The binder covers a largely hydrophobic surface on a KEOPS complex subunit from Thermoplasmatales archaeon SG8-52-4, where a helix lies beside an exposed strand edge.

Target sequence: MKSFQNRWGEIMDFKCDIIIEFDTDEKVKNVKKSIEVDNFDFVTLKVIGKKLEAHIKAKSISSLLHTLDDYLACISIASNIVD

Starting minibinder, 91 residues: RVLSAELDGDELTVVVRRDGRRREMRAPARWDDDSVELVMPAEDLWRMLQNVSGISLPLPPLNGLEIIAKLRVEGAKTQAEFLEAMLNANN

Predicted complex (target, then binder):
């Protein structure tokens, strides 16, 4: 059985928002700049105050998990480097 | 593998079989017209996604960051459609 094969497009859209609050507005902006160079497909980034929001779209849980993995790995690295 | 999923007002309960064991997961959820929305810490979403998909992928280090995840499953117009989507997510 293939994911989303029946009722494809009608019931199989996954949207995930990842919200991270940092200590300062400046930290958020610097983290966003650091990770934008990776050019994530299916991820849109927004800065709202001290929060970095990632809006992620996926057609399967497998692709969602892999996109989240890539995004969170980049966040992990950037947050350790940027003051 | 998902064995069952039930949305009871504002709580989702999912029972899966992983590594030969039954596991029960609960998450806050709400119905929103044409979708179901789950809101939880990212660690909890990660665990749920692994259990539902059967994929074993370690969560990247979060370094003490508080990360909230909001998952929205669109196109589910009824509880039955949501359950069907969750049951098919392993494929």
């Amino acid at each position: 059985m293939k994911s989303f094969q029946n009722r494809w497009g009608e019931i199989m859209d996954f949207k995930c928002d990842i919200i991270i609050e940092f200590d300062t507005d400046e930290k958020v902006k610097n983290v966003k700049k650091s990770i934008e160079v990776d050019n994530f497909d299916f991820v849109t980034l927004k800065v709202i105050g001290k929060k970095l929001e990632a809006h992620i779209k996926a057609k399967s849980i497998s692709s969602l998990l892999h996109t989240l993995d890539d995004y969170l790995a980049c966040i992990s690295i950037a947050s350790n480097i940027v003051d | 593998r998902v064995l069952s999923a039930e949305l009871d007002g504002d709580e989702l309960t999912v029972v899966v079989r992983r590594d030969g064991r039954r596991r029960e997961m609960r998450a806050p959820a709400r119905w929103d017209d044409d979708s179901v929305e789950l809101v939880m810490p990212a660690e909890d979403l990660w665990r749920m996604l692994q259990n539902v998909s059967g994929i074993s992928l370690p969560l990247p280090p979060l370094n003490g960051l508080e990360i909230i995840a909001k998952l929205r499953v669109e196109g589910a117009k009824t509880q039955a459609e949501f359950l069907e989507a969750m049951l098919n997510a392993n494929n």

The binder's first helix and the following loop rest on the target helix from Ile61 to Ser76, while its fifth strand pairs with the target strand around Lys15 to Ile19. All structures and binding changes here come from computation, not experiment. Each mutant carries swaps in the binder and is compared with the baseline, the best design so far.

## Mutant 1

Helix residue Leu49 touches target Ile61, Leu64 and Leu65; strand residues Ile68 and Val73 meet target Ile19 and Phe14, respectively. Leu49→Ile, Ile68→Ser and Val73→Leu: good idea or bad?

Result: Bad idea; predicted binding drops. The binder shifts, Ile49 trades target Ile61 and Leu64 for Leu68, and hydrogen bonds to target Ser76 disappear. The altered seating may be responsible.

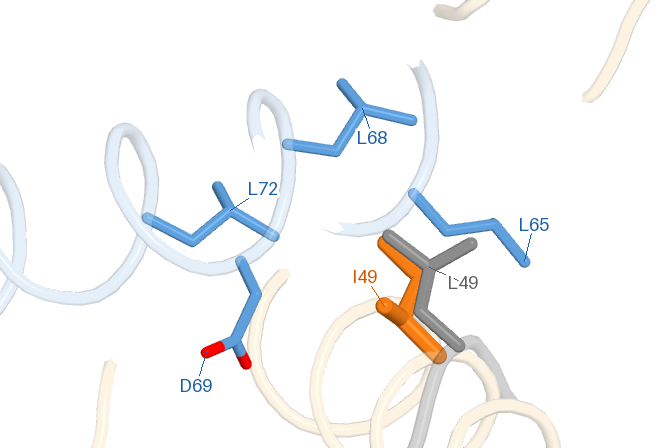
Leu49→Ile near target Leu65, Leu68, Asp69 and Leu72, with the old side chain gray, the new orange and the target's residues blue. The close-ups each come from a single predicted structure, whose polar contacts are dashed; the text goes by what most predictions agree on, which may be fewer bonds.

## Mutant 2

Lys70 pairs with the backbone of target Asp17, and Glu84 forms a salt bridge with target Arg7. Do Lys70→Tyr and Glu84→Asp, with Leu49→Ile again, leave binding intact?

Result: Yes, predicted binding is essentially untouched, and the baseline stays. Ile49 keeps leucine's partners this time, Tyr70 lies against target Asp17 and Ile19, and the salt bridge vanishes. That bridge may be dispensable, or offset by the new packing.

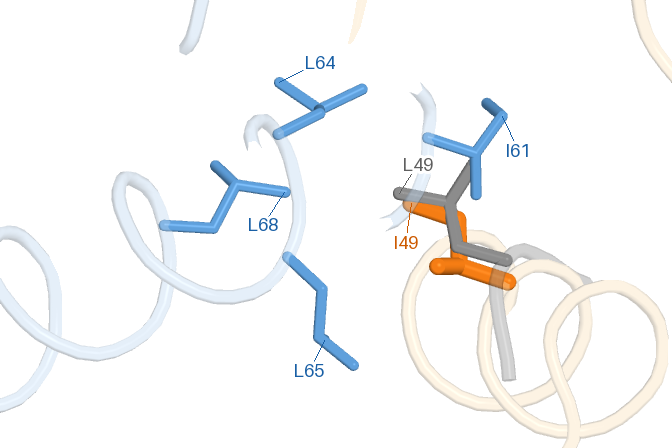
Leu49→Ile beside target Ile61, Leu64, Leu65 and Leu68.

## Mutant 3

Loop residue Leu59 grazes target Leu72, Glu74 bonds to target Asp13's backbone and Lys15's charge, and second-helix Met86 has no steady partner. Would Leu59→Met, Glu74→Asp and Met86→Ile leave binding unaffected?

Result: No, predicted binding rises, and all three swaps enter the baseline. Met59 and Asp74 preserve the old contacts, Ile86 brushes target Phe14 and Ile61, and binder Leu62 gains target Leu72. Better hydrophobic packing is plausible, though no swap can be singled out.

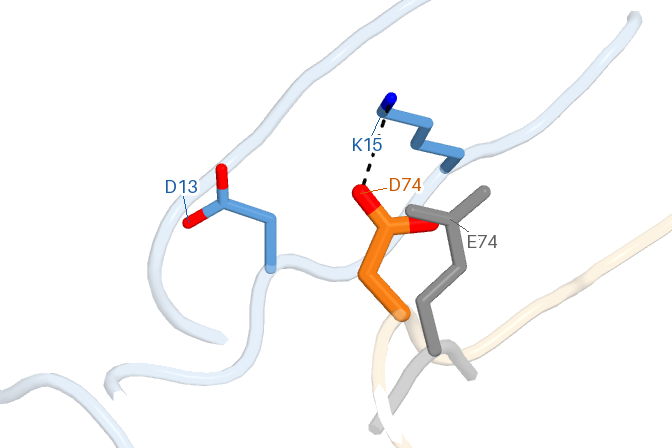
Glu74→Asp beside target Asp13 and Lys15.

## Mutant 4

First-helix Trp46 covers target Leu65, Leu68, Asp69 and Leu72, Met59 skims that last leucine, and third-strand Pro28 lacks target contacts. Do Pro28→Arg, Trp46→His and Met59→Val reduce affinity?

Result: Yes, predicted affinity falls sharply. His46 hydrogen-bonds to target Asp69 but covers less, Val59 reaches target Ala73 and Ile77, and binder Leu49 leaves target Ile61 and Leu64 as the binder moves. The combination may unseat the helix.

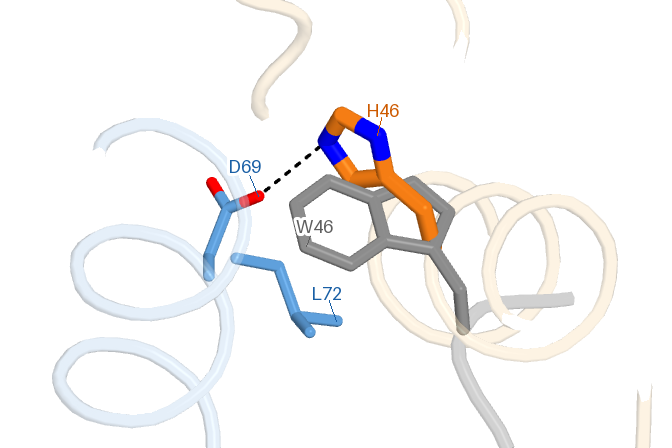
Trp46→His near target Asp69 and Leu72.

## Mutant 5

Ile68 pairs with target Ile19, strand residue Leu71 lightly contacts target Phe14, Lys15, Cys16 and Leu64, and second-helix Ala85 touches target Phe4. Do Ile68→Gln, Leu71→Val and Ala85→Leu improve affinity?

Result: No, computed affinity drops steeply. Gln68 keeps the backbone bond, Val71 meets target Cys16, and Leu85 moves to target Trp8. Neighboring strand residues lose some packing, but the contacts hardly explain so large a loss.

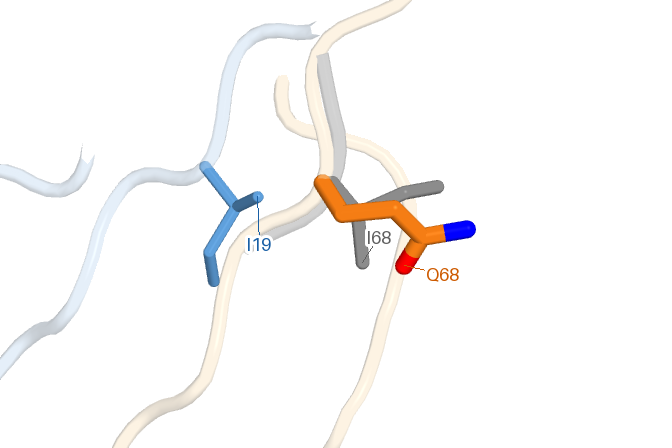
Ile68→Gln beside target Ile19.

## Mutant 6

Loop residue Leu57 rests on target Asp69, while Leu71 only skims the target. Is the Leu57→Met, Leu71→Glu mutant a weaker or stronger partner?

Result: Much weaker, the prediction says. Met57 adds target Leu65 and His66, and Glu71 keeps leucine's faint contacts. The cost may lie in putting a charge where a hydrophobic side chain supports the binder's fold.

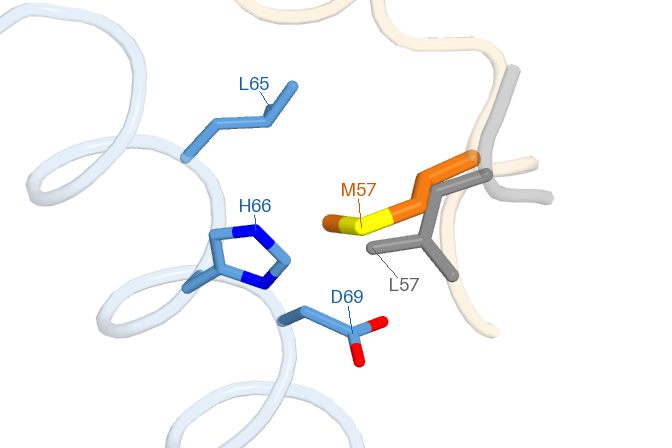
Leu57→Met beside target Leu65, His66 and Asp69.

## Mutant 7

Loop residue Leu62 lies against target Leu72 and Ser76, and Leu71 borders the target strand. Leu62→Phe with Leu71→Asn: good idea or bad?

Result: Bad idea; predicted binding drops greatly. No reliable arrangement of the complex emerges, so new contacts are unknown. Extra bulk at 62 or polarity at 71 could be responsible.

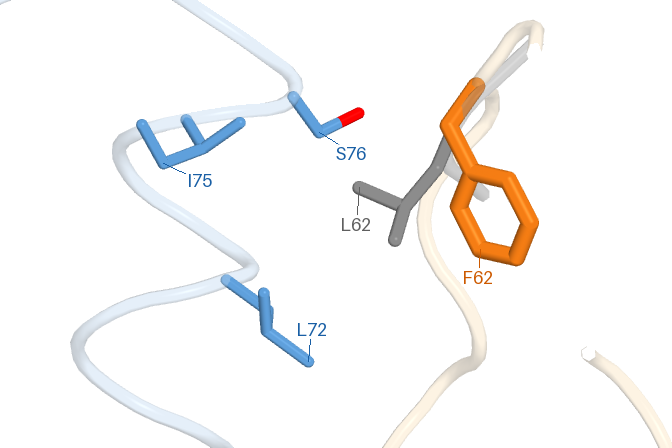
Leu62→Phe, overlaid on the earlier pose, near target Leu72, Ile75 and Ser76.

## Mutant 8

First-helix Val52 touches target Ile61. On the strand, Ala69 grazes target Cys16 to Ile18, and Lys70 meets target Asp17 and Ile19. Do Val52→Tyr, Ala69→Tyr and Lys70→Gln leave binding intact?

Result: No, they severely impair modelled binding, and the binder's placement is uncertain. Since position 70 accepts tyrosine in mutant 2, crowding by the rings at 52 or 69 seems the likelier cause.

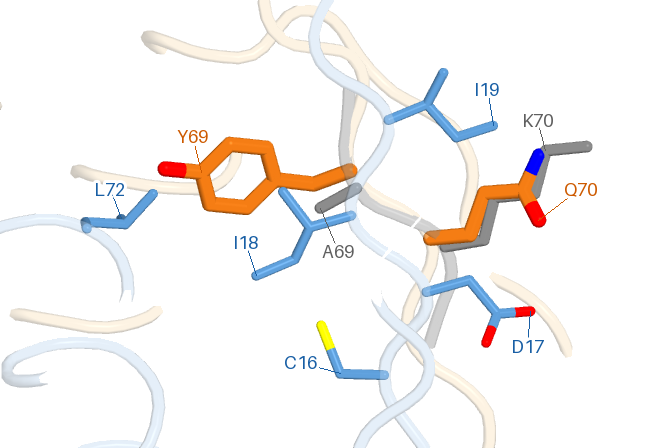
Lys70→Gln and Ala69→Tyr near target Cys16, Asp17, Ile18, Ile19 and Leu72.

## Mutant 9

Leu49 sits on target Ile61, Leu64 and Leu65, and loop residue Pro60 on target Leu72 and Ala73. Is it true that Leu49→Ile and Pro60→Thr leave binding unaffected?

Result: No, binding is predicted to drop. Ile49 contacts target Leu65 and Leu68, while Thr60 exchanges proline's packing for a backbone hydrogen bond to target Ser76. Proline's fit and rigidity may matter, though the swaps' effects cannot be separated.

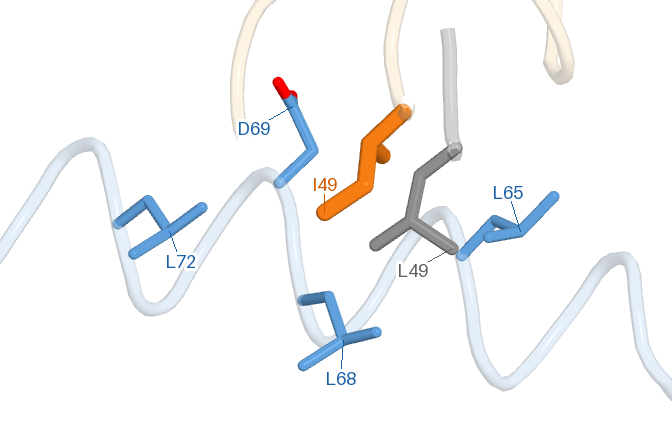
Leu49→Ile near target Leu65, Leu68, Asp69 and Leu72.

## Mutant 10

First-helix Leu45 brushes target Cys16 and Leu68, Leu57 touches target Asp69, and Pro60 covers target Leu72 and Ala73. Do Leu45→Ala, Leu57→Phe and Pro60→Met reduce affinity?

Result: Yes, they reduce predicted affinity. Ala45 loses contact, Phe57 stays on target Asp69, and Met60 trades packing for a backbone bond to target Ser76. Thinner coverage of the target's helical leucines probably contributes.

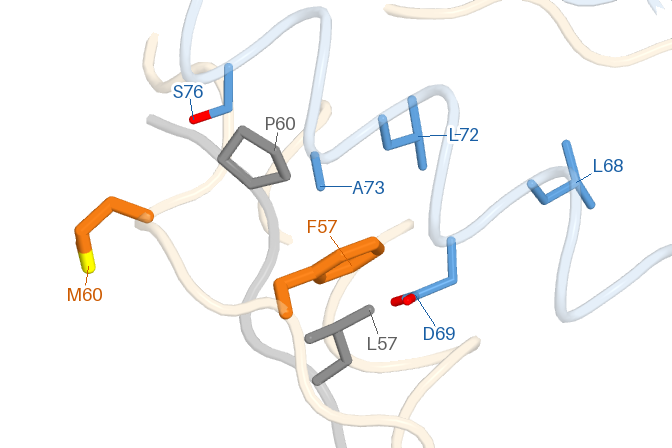
Pro60→Met and Leu57→Phe near target Leu68, Asp69, Leu72, Ala73 and Ser76.

## Mutant 11

Arg72 pairs with target Lys15's backbone, Asp74 forms a salt bridge with that lysine, and terminal Asn91 grazes target Lys2. Do Arg72→His, Asp74→Glu and Asn91→Phe improve affinity?

Result: No, expected affinity drops. The backbone bonds and salt bridge survive, but Glu74 no longer packs against target Lys15, Phe91 finds no partner, and binder Asn88 leaves target Phe4. These small losses may add up.

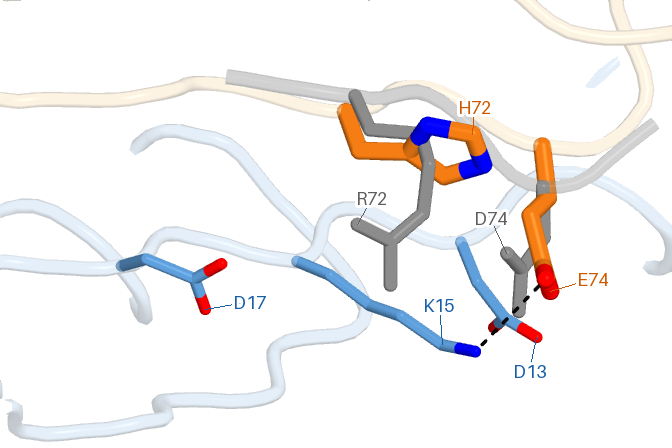
Asp74→Glu and Arg72→His beside target Asp13, Lys15 and Asp17.

## Mutant 12

In the loops, Ile55 covers target Ser62 and Leu65, and Ala76 skims target Met12; Glu84 now lacks a steady partner. Do Ile55→Ala, Ala76→Ile and Glu84→Lys make a weaker or stronger binder?

Result: Weaker, by prediction. Ile76 packs against target Met12 and Lys84 against target Phe4, but Ala55 scarcely reaches target Leu65. Lost helix coverage may outweigh the peripheral gains.

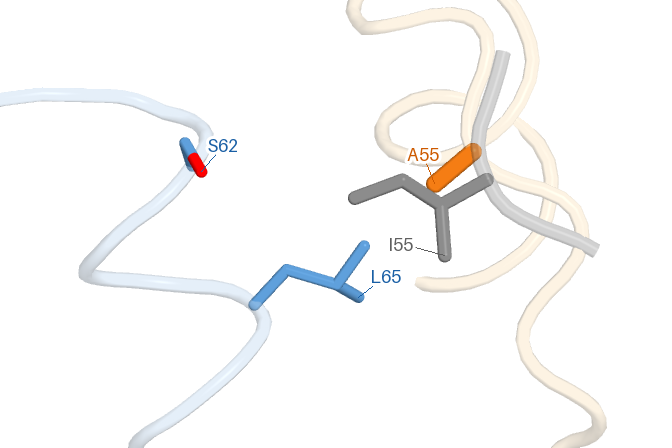
Ile55→Ala beside target Ser62 and Leu65.

## Mutant 13

Pro60 rests on target Leu72 and Ala73, Ile68 pairs with target Ile19, and Leu71 brushes the same target strand. Pro60→Lys, Ile68→Phe and Leu71→Gln: good idea or bad?

Result: Bad idea; computed binding plunges, with no dependable placement for the binder. Every mutant replacing Leu71 fares very poorly, suggesting a structural role, although other swaps always accompany it.

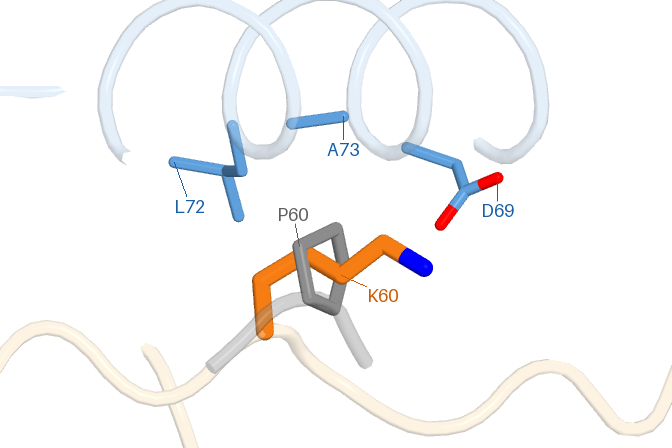
Pro60→Lys near target Asp69, Leu72 and Ala73.

## Mutant 14

Arg1, on the first strand, makes no lasting target contact, while Trp46 spans target Leu65, Leu68, Asp69 and Leu72. Do Arg1→Gly and Trp46→His leave binding intact?

Result: Yes, and predicted binding improves, so both join the baseline. His46 touches target Leu65 and hydrogen-bonds to Asp69, while binder Ala42, Leu45 and Gln50 gain target Leu72, Leu68 and Leu65, respectively. A smaller, polar ring may let the helix settle closer. Gly1 could also contribute, and mutant 4 shows that histidine guarantees no gain.

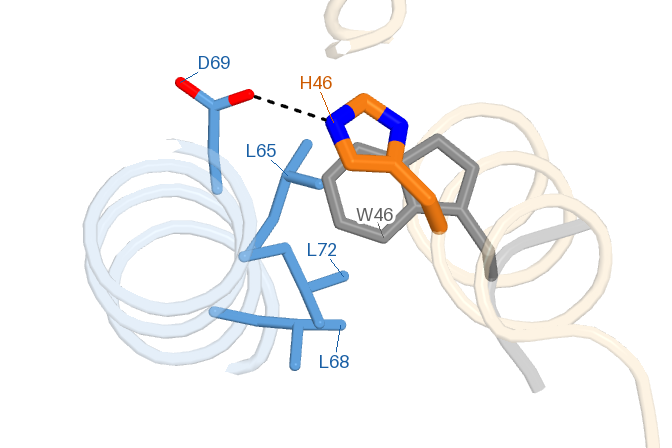
Trp46→His beside target Leu65, Leu68, Asp69 and Leu72.

## Mutant 15

His46 engages target Leu65 and Asp69, Ile68 pairs with and packs against target Ile19, and Asn91 grazes target Phe4. Would His46→Tyr, Ile68→Glu and Asn91→Gln leave binding unaffected?

Result: Yes, essentially unaffected in the model, so the baseline stands. Tyr46 keeps the hydrogen bond and takes over target Leu68 and Leu72 from its neighbors, perhaps an even trade. Glu68 retains only the backbone bond, and Gln91 loses contact.

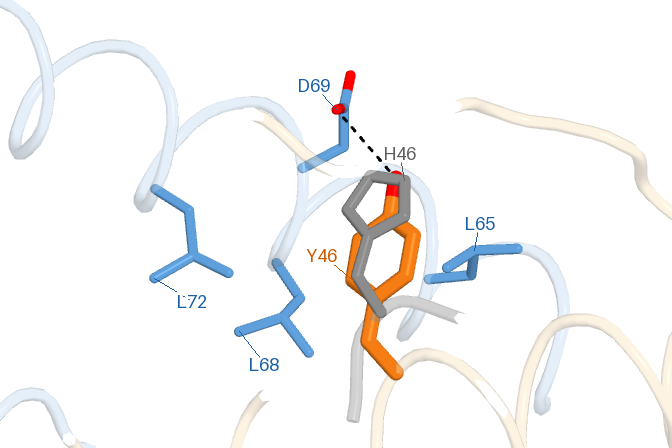
His46→Tyr beside target Leu65, Leu68, Asp69 and Leu72.

## Mutant 16

Binder loop residues Leu62 and Leu65 touch target Leu72 and Ile20, respectively. Do Leu62→Ile and Leu65→Met reduce affinity?

Result: No, predicted affinity holds, and neither swap is kept. Ile62 adds target Ser76 and Met65 adds target Ile75. Similar hydrophobic side chains apparently serve equally well.

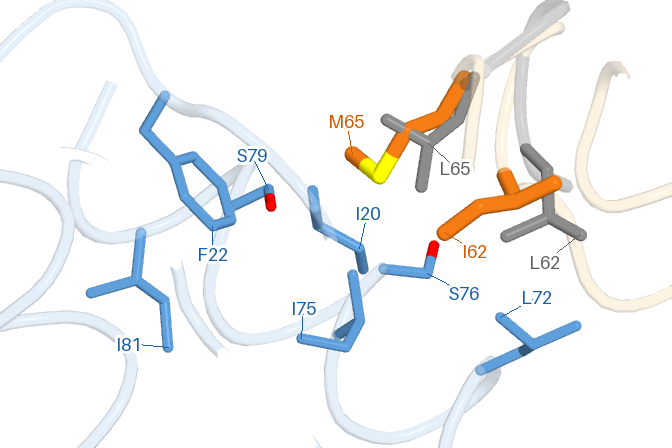
Leu65→Met and Leu62→Ile near target Ile20, Phe22, Leu72, Ile75 and Ser76.

## What this target wants

The best design is mutant 14, predicted to bind far better than the start. It carries Arg1→Gly, Trp46→His, Leu59→Met, Glu74→Asp and Met86→Ile.

Final sequence: GVLSAELDGDELTVVVRRDGRRREMRAPARWDDDSVELVMPAEDLHRMLQNVSGISLPMPPLNGLEIIAKLRVDGAKTQAEFLEAILNANN

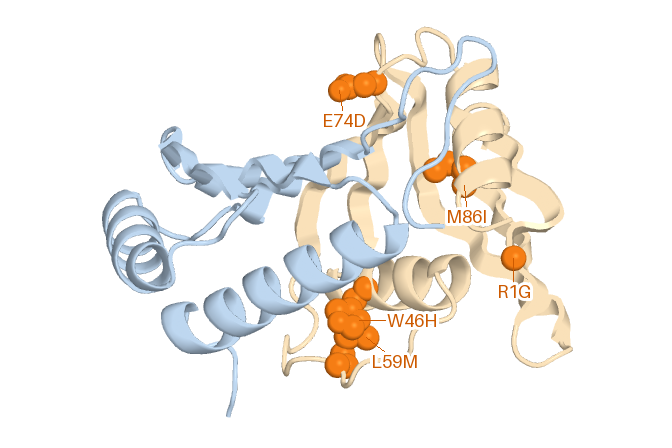
The final complex, with the target pale blue, the binder pale orange and side chains that differ from the start as orange spheres.

The predictions favor hydrophobic coverage of the target helix by binder Leu49, Val52, Ile55, Leu57, Pro60 and an aliphatic residue at 62. Position 46 suits histidine or tyrosine, rings that both pack and hydrogen-bond to target Asp69.

Along the target strand, they favor backbone pairing through binder positions 68, 70, 72 and 74, hydrophobic side chains at 65, 67, 71 and 73, and an acid at 74 facing target Lys15. Positions 68 and 70 can tolerate different side chains, probably because their hydrogen bonds use the backbone.

Although swaps always come in groups, the predictions argue most against replacing Leu71, and also against removing Pro60, shrinking Ile55 or adding bulky rings at 52, 62 or 69.